Client: The target is the SpoIIAA-like protein from Boseongicola: MFTLDCDAGGFVRLNIGGKIDEAEMKAGLEEFLKIVQAADKTDFLYTIKDFEFPALQAIAVEFGYLPRLFASLPKIGKVAVVADQVWLRKAADIEGMLIPGLTIETFPPDAEDDAKAWLTGTA

The starting minibinder is: QPSKEELMEALARRNLEALIAVIEYYKENKEEEEEEEEAEEELMLIVIAMKIAALKEFKRAMQ

The two are predicted to dock like this:
Amino acid sequence: MFTLDCDAGGFVRLNIGGKIDEAEMKAGLEEFLKIVQAADKTDFLYTIKDFEFPALQAIAVEFGYLPRLFASLPKIGKVAVVADQVWLRKAADIEGMLIPGLTIETFPPDAEDDAKAWLTGTA
Amino acid sequence: QPSKEELMEALARRNLEALIAVIEYYKENKEEEEEEEEAEEELMLIVIAMKIAALKEFKRAMQ
Repeated sequence: MFTLDCDAGGFVRLNIGGKIDEAEMKAGLEEFLKIVQAADKTDFLYTIKDFEFPALQAIAVEFGYLPRLFASLPKIGKVAVVADQVWLRKAADIEGMLIPGLTIETFPPDAEDDAKAWLTGTA
Repeated sequence: QPSKEELMEALARRNLEALIAVIEYYKENKEEEEEEEEAEEELMLIVIAMKIAALKEFKRAMQ
């Protein structure tokens, strides 16, 4: 699952979970880019539950999108990651530390309200 | 003299080829149930590192 919902609170929710296939990755990334392109800055709430290793073709799709994703980095604001798996939170922390201009904070699965507060309260 | 766009596309193509090679190596060397789960986490960390490296290359190419 890779779906996006715009929240009335001014951030976009990304719902990620299960095994992402090639078609889901492409559709999710196209919608992500559409939403990011439509605004000057967009904040995101990633909710990751029951994530499984993606189809290899889905990973390849993501790599094909990297130039467009790179071009969109200046329009990405705060990214809160609510994930049920510890290794995913570690991976998100690494990305936030190593990708300049990207602000990521991670939260355990029972702390979604804290994640929302961080997105709206610490700006 | 390639344009910045042509350089970005060439780097993206090279990065995709490297990813495919890493995935094929993983498929050839990991099939056991317990090792597969650990290997999947390690592979995902490698993929993340390759993604970060690609983004840094794109940043340098645009300078």

Consultant: All structures and binding outcomes here are computed, not measured.

Client: How does the first step, mutating the binder's Glu41 to Ile and Met44 to Tyr, affect binding?

Consultant: Predicted binding is about the same, so the starting design stays. In the binder's second helix, Glu41 touches target Trp87, and Met44 lies against target Phe53 and Trp87. The variant cannot be placed reliably, so its contacts are unknown.

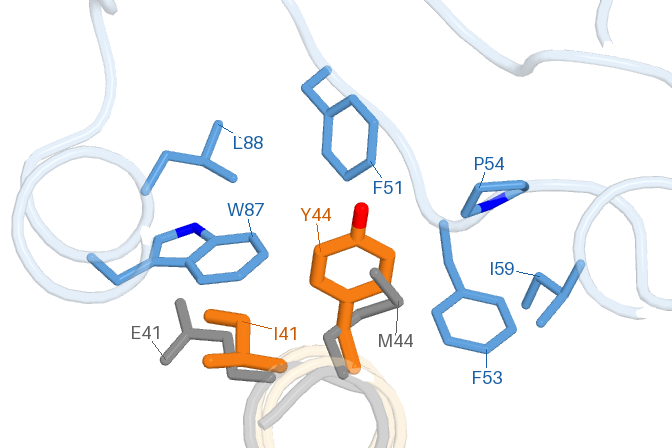
Binder Glu41 to Ile and Met44 to Tyr near target Phe53 and Trp87, with old side chains gray, new ones orange and target residues blue. In every panel, a dashed line is a polar contact in that particular model; the text counts only contacts that most of the models share.

Client: Do Val47 to Asn and Lys59 to Arg hurt or help?

Consultant: They hurt, in the prediction. Binder Val47 meets target Ile59 and Phe63, while binder Lys59 meets target Phe70 and Pro100. No dependable pose emerges, but burying a polar amide in that greasy patch could be costly.

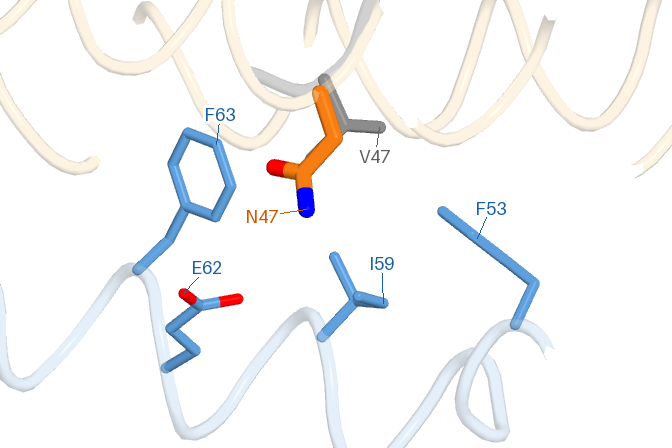
Binder Val47 to Asn near target Phe53, Ile59 and Phe63.

Client: Is Ile20 to Leu with Phe58 to Met an upgrade?

Consultant: Yes, a predicted upgrade, and both mutations carry forward. In the binder's first helix, Ile20 has no consistent partner, whereas Leu20 reaches target Leu56. In the second, Met58 keeps the phenylalanine's contacts with target Leu66, Pro67 and Phe70. Packing also shifts around target Phe53, Ile59 and Phe63, so either mutation may improve the fit.

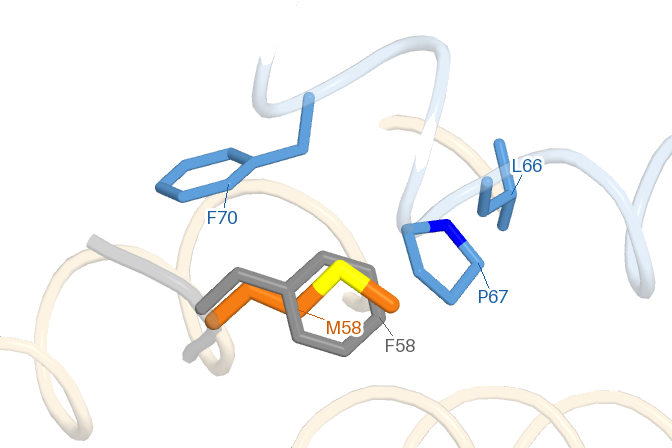
Binder Phe58 to Met beside target Leu66, Pro67 and Phe70.

Client: Is Ile48 to Leu with Leu55 to Tyr deleterious?

Consultant: Yes, predicted binding is far worse. In the best design so far, Ile48 only grazes target Ala91, and Leu55 rests against target Phe70. Tyrosine may be too large or polar there, but the variant's placement is too uncertain to tell.

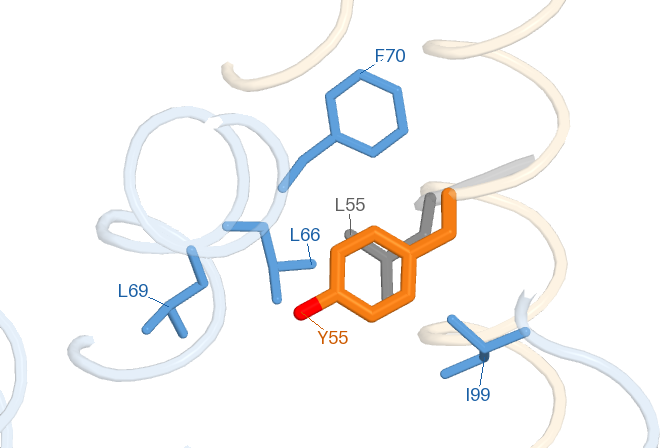
Binder Leu55 to Tyr near target Leu66, Phe70 and Ile99.

Client: Suppose I claim that Met50 to Ala with Ile52 to Ala beats the best design so far. Do you agree?

Consultant: I agree: it is predicted to bind better, and both are kept. Binder Met50 only brushes target Phe63, while Ala50 sits against it. Binder Ile52 touches target Glu95, Leu98 and Ile99, of which Ala52 retains Leu98. Binder Ile48 also settles onto target Ala91, so the smaller side chains may let the helix seat better.

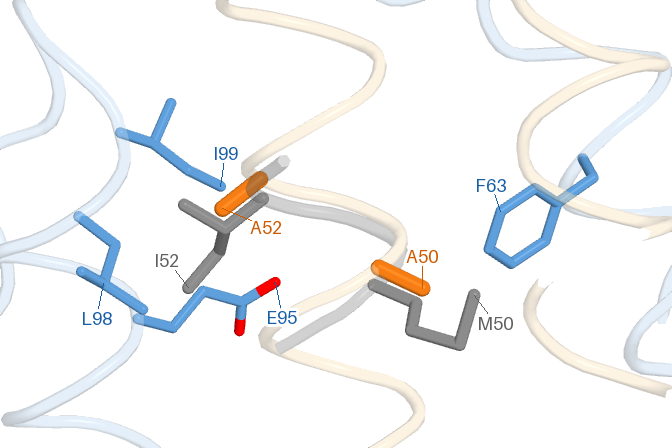
Binder Met50 to Ala and Ile52 to Ala with target Phe63, Glu95, Leu98 and Ile99.

Client: Where does Leu19 to Trp with Leu45 to Ser belong: stronger, weaker or no change?

Consultant: Much weaker, as modelled. Binder Leu19 contacts target Phe63, and binder Leu45 contacts target Ala91. Without a trustworthy pose, I can only suggest that tryptophan crowds the interface or serine gives up useful nonpolar contact.

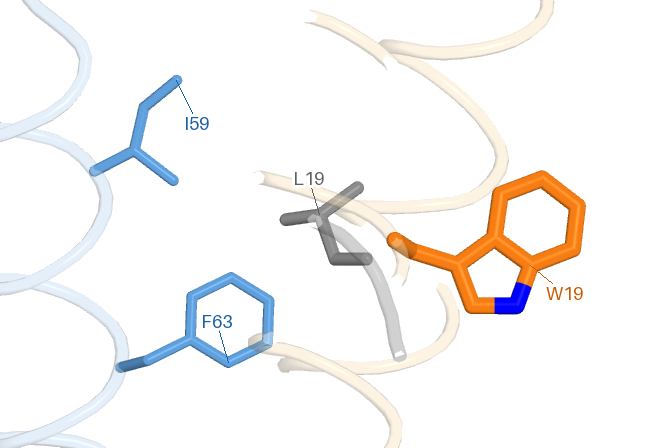
Binder Leu19 to Trp, laid onto the earlier design's pose, near target Ile59 and Phe63.

Client: What is the impact of Leu16 to Phe and Leu19 to Phe?

Consultant: Predicted binding strength drops sharply. Both binder leucines touch target Phe63, and Leu16 also meets target Ala60. The new contacts are uncertain, though rigid rings may not fit here. Both variants with an aromatic at binder position 19 fare badly, but each carries another mutation.

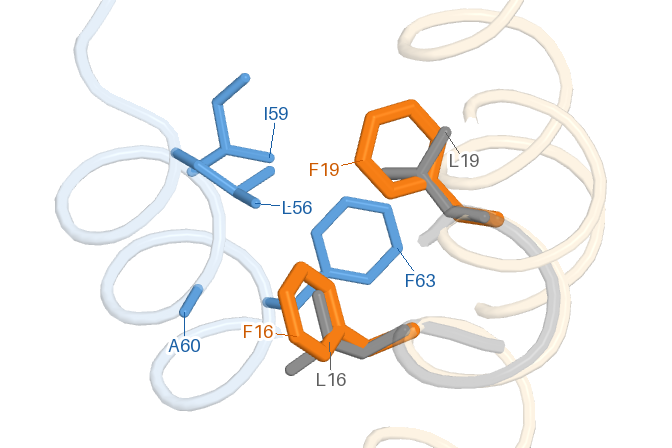
Binder Leu16 to Phe and Leu19 to Phe near target Ile59, Ala60 and Phe63.

Client: Do Met8 to Ile and Ala50 to Tyr help or hurt?

Consultant: They help predicted binding, and both join the best design so far. Binder Ile8 touches target Pro67, as methionine does. Binder Tyr50 keeps alanine's partner, target Phe63, which binder Lys51 now contacts too. Ring against ring could be favorable, although neither mutation is tested alone.

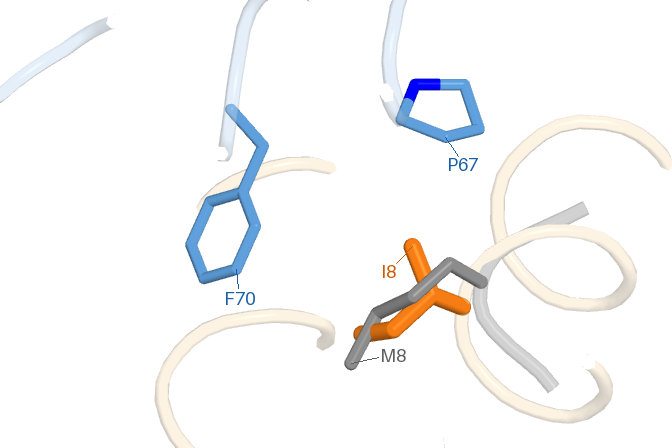
Binder Met8 to Ile near target Pro67 and Phe70.

Client: Is returning Ile8 to Met, along with Val47 to Leu, an upgrade?

Consultant: No, it is a predicted sideways move, so Ile8 and Val47 stay. Binder position 8 meets target Pro67 either way. Binder Leu47 keeps valine's contact with target Phe53 and adds target Ile59, while other contacts come and go. Touching more of the target brings no clear gain here.

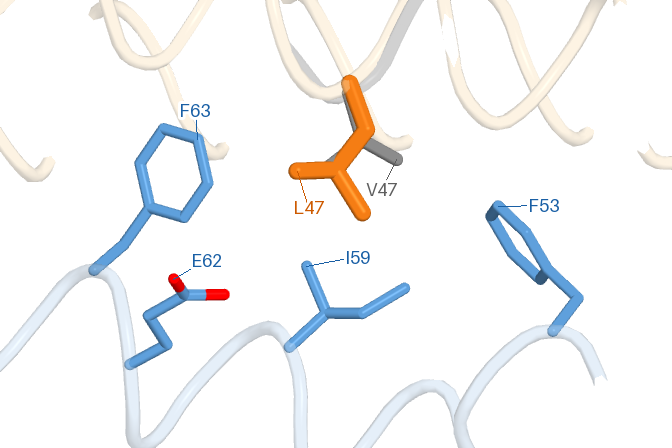
Binder Val47 to Leu near target Phe53, Ile59 and Phe63.

Client: Are Glu9 to Leu and Met62 to Phe deleterious?

Consultant: Yes, severely so in the prediction. Binder Glu9 lies against target Pro67, which Leu9 hardly reaches. Binder position 62 touches target Phe70 as either methionine or phenylalanine. These modest differences do not explain so large a drop.

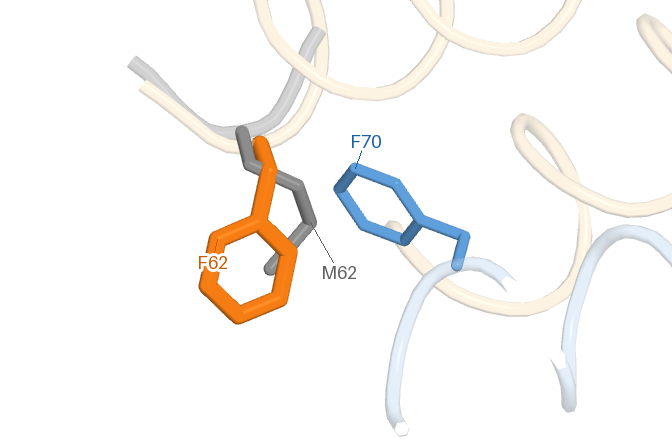
Binder Met62 to Phe beside target Phe70.

Client: Agree or disagree: Glu37 to Trp with Ile48 to Tyr makes a better binder?

Consultant: Disagree; it is expected to bind worse. Binder Glu37 hydrogen-bonds to target Gln85, whereas Trp37 finds no lasting contact. Binder Ile48 touches target Ala91 and Glu95, but Tyr48 keeps only Ala91. Those losses may outweigh the packing gained elsewhere.

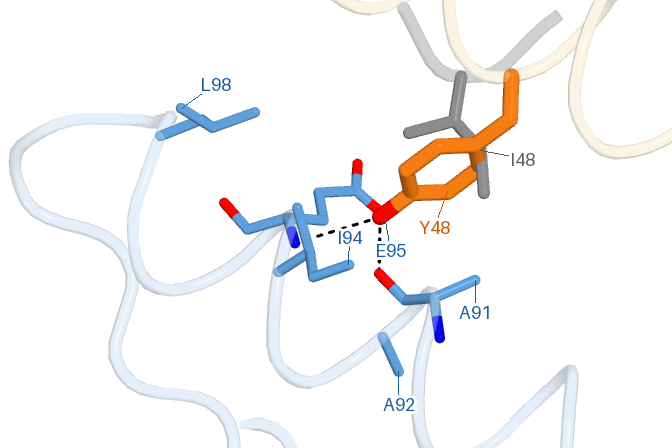
Binder Ile48 to Tyr near target Ala91, Ile94 and Glu95.

Client: How would you sort Ala12 to Gln with Ala52 to Lys: stronger, weaker or unchanged?

Consultant: Far weaker, by prediction. Binder Ala12 sits against target Pro67, and binder Ala52 against target Leu98. Long polar side chains may suit these nonpolar spots poorly, though there is no reliable structure to confirm it.

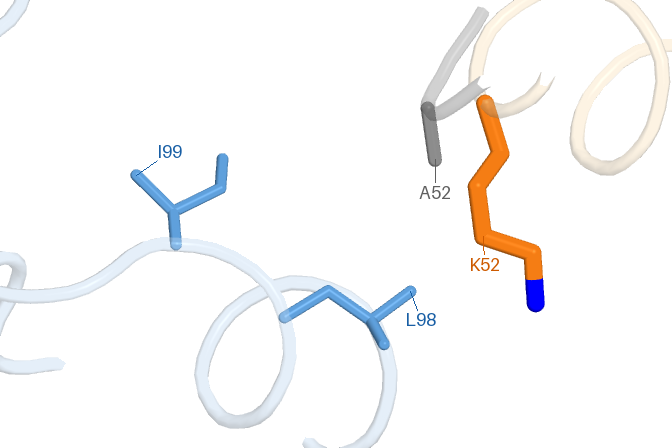
Binder Ala52 to Lys near target Leu98 and Ile99.

Client: What do Ala12 to Val and Leu55 to Met do to binding strength?

Consultant: Computed strength decreases greatly. Binder Val12 keeps target Pro67 and adds Phe63, while binder Met55 keeps target Phe70 and Ile99 and adds Leu73. The contacts alone do not explain the loss. Since the glutamine and tyrosine variants at these positions also fare badly, one or both sites may need a precise shape.

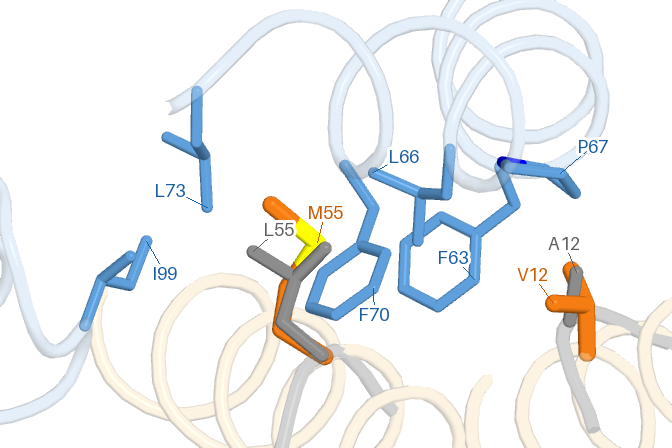
Binder Ala12 to Val and Leu55 to Met with target Phe63, Pro67, Phe70, Leu73 and Ile99.

Client: Does Met44 to Leu with Lys56 to Ser hurt or help?

Consultant: Neither, as predicted, so the best design so far stands. Binder Met44 touches target Phe51, Phe53 and Trp87, and Leu44 loses Phe53. Binder Lys56 leans on target Leu98 and hydrogen-bonds to its backbone, while Ser56 has no stable contact. Those lost interactions appear dispensable here.

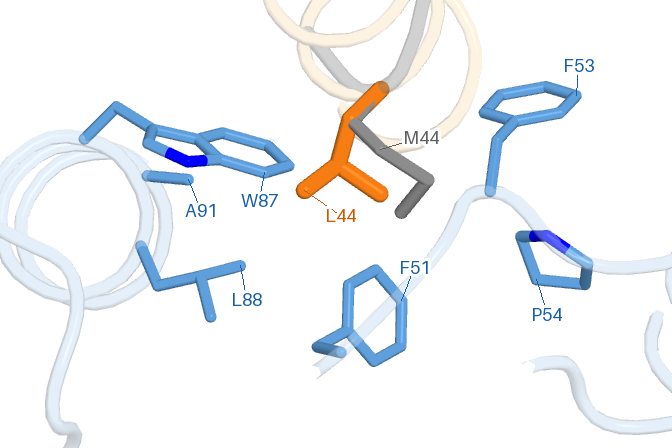
Binder Met44 to Leu near target Phe51, Phe53 and Trp87.

Client: Would Leu16 to Tyr with Leu45 to Thr be an upgrade?

Consultant: No, it is a predicted downgrade. Binder Tyr16 keeps target Ala60 and Phe63 and adds Ile59, but binder Thr45 loses leucine's contact with target Ala91. Binder Ile23 also leaves target Leu56. An aromatic at 16 or a small polar residue at 45 could be responsible, and either reading fits the earlier steps.

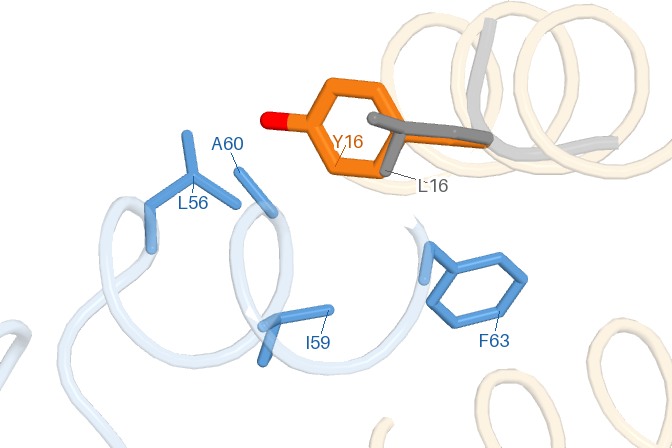
Binder Leu16 to Tyr near target Leu56, Ile59, Ala60 and Phe63.

Client: Is Met44 to Leu with Met58 to Val deleterious?

Consultant: Yes, the predicted loss is large. Of methionine's aromatic partners, binder Leu44 keeps only target Trp87. Binder Met58 spans target Leu66, Pro67 and Phe70, but Val58 reaches only Phe70. Because Leu44 is tolerated alongside Ser56, suspicion falls on valine, which is shorter than methionine or phenylalanine and less suited to a helix.

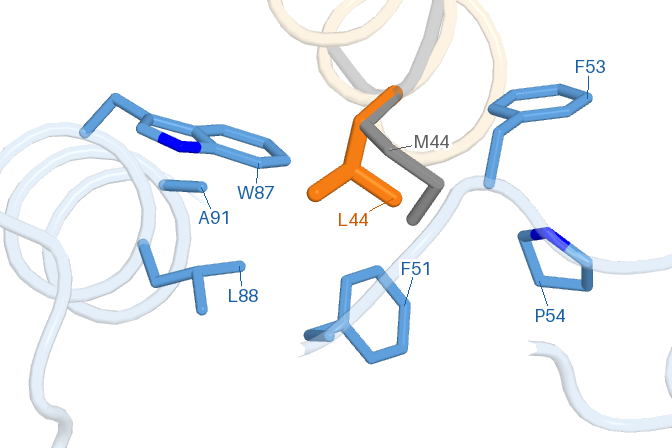
Binder Met44 to Leu with target Phe51, Phe53, Pro54 and Trp87.

Client: Which design is best overall?

Consultant: The one carrying Met8 to Ile, Ile20 to Leu, Met50 to Tyr, Ile52 to Ala and Phe58 to Met. It is predicted to bind far better than the start, with a confidently modelled interface.

Its sequence is: QPSKEELIEALARRNLEALLAVIEYYKENKEEEEEEEEAEEELMLIVIAYKAAALKEMKRAMQ

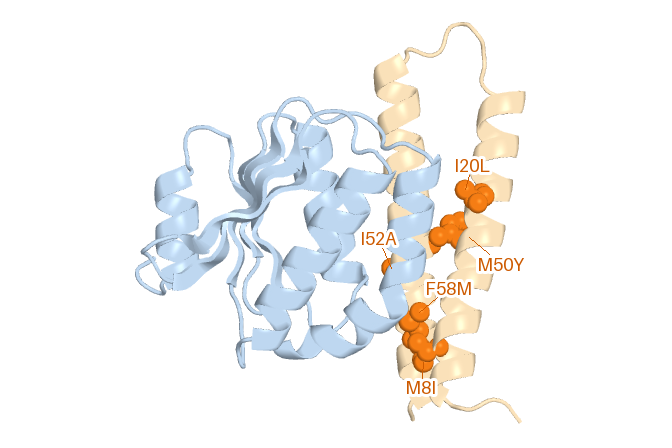
The final complex, with the target pale blue, the binder pale orange and side chains that differ from the start as orange spheres.

Client: What does this target want from a binder?

Consultant: The predictions favor a mostly nonpolar face with carefully sized side chains. On the binder's first helix, that means Ile8 and a small Ala12 at target Pro67, Leu16 and Leu19 at target Phe63, and Ile23 at target Leu56.

On the second helix, they favor hydrophobic residues at 44 and 47 for the target's Phe51, Phe53 and Trp87 patch, with some latitude in shape. Binder Leu45 and Ile48 cover target Ala91, binder Tyr50 meets target Phe63, and binder Ala52 suffices at target Leu98. The binder's Leu55, Met58 and Met62 gather around target Phe70. Among polar contacts, binder Lys51 forms salt bridges with target Glu62 and Glu95, though no step tests it, and binder Glu37 hydrogen-bonds to target Gln85.

Mutations come in pairs, so individual warnings are inferences. Still, the predictions argue against aromatics at binder positions 16, 19, 48 and 55, anything larger than alanine at 12, polar residues at 45, 47 and 52, and a short, branched side chain at 58.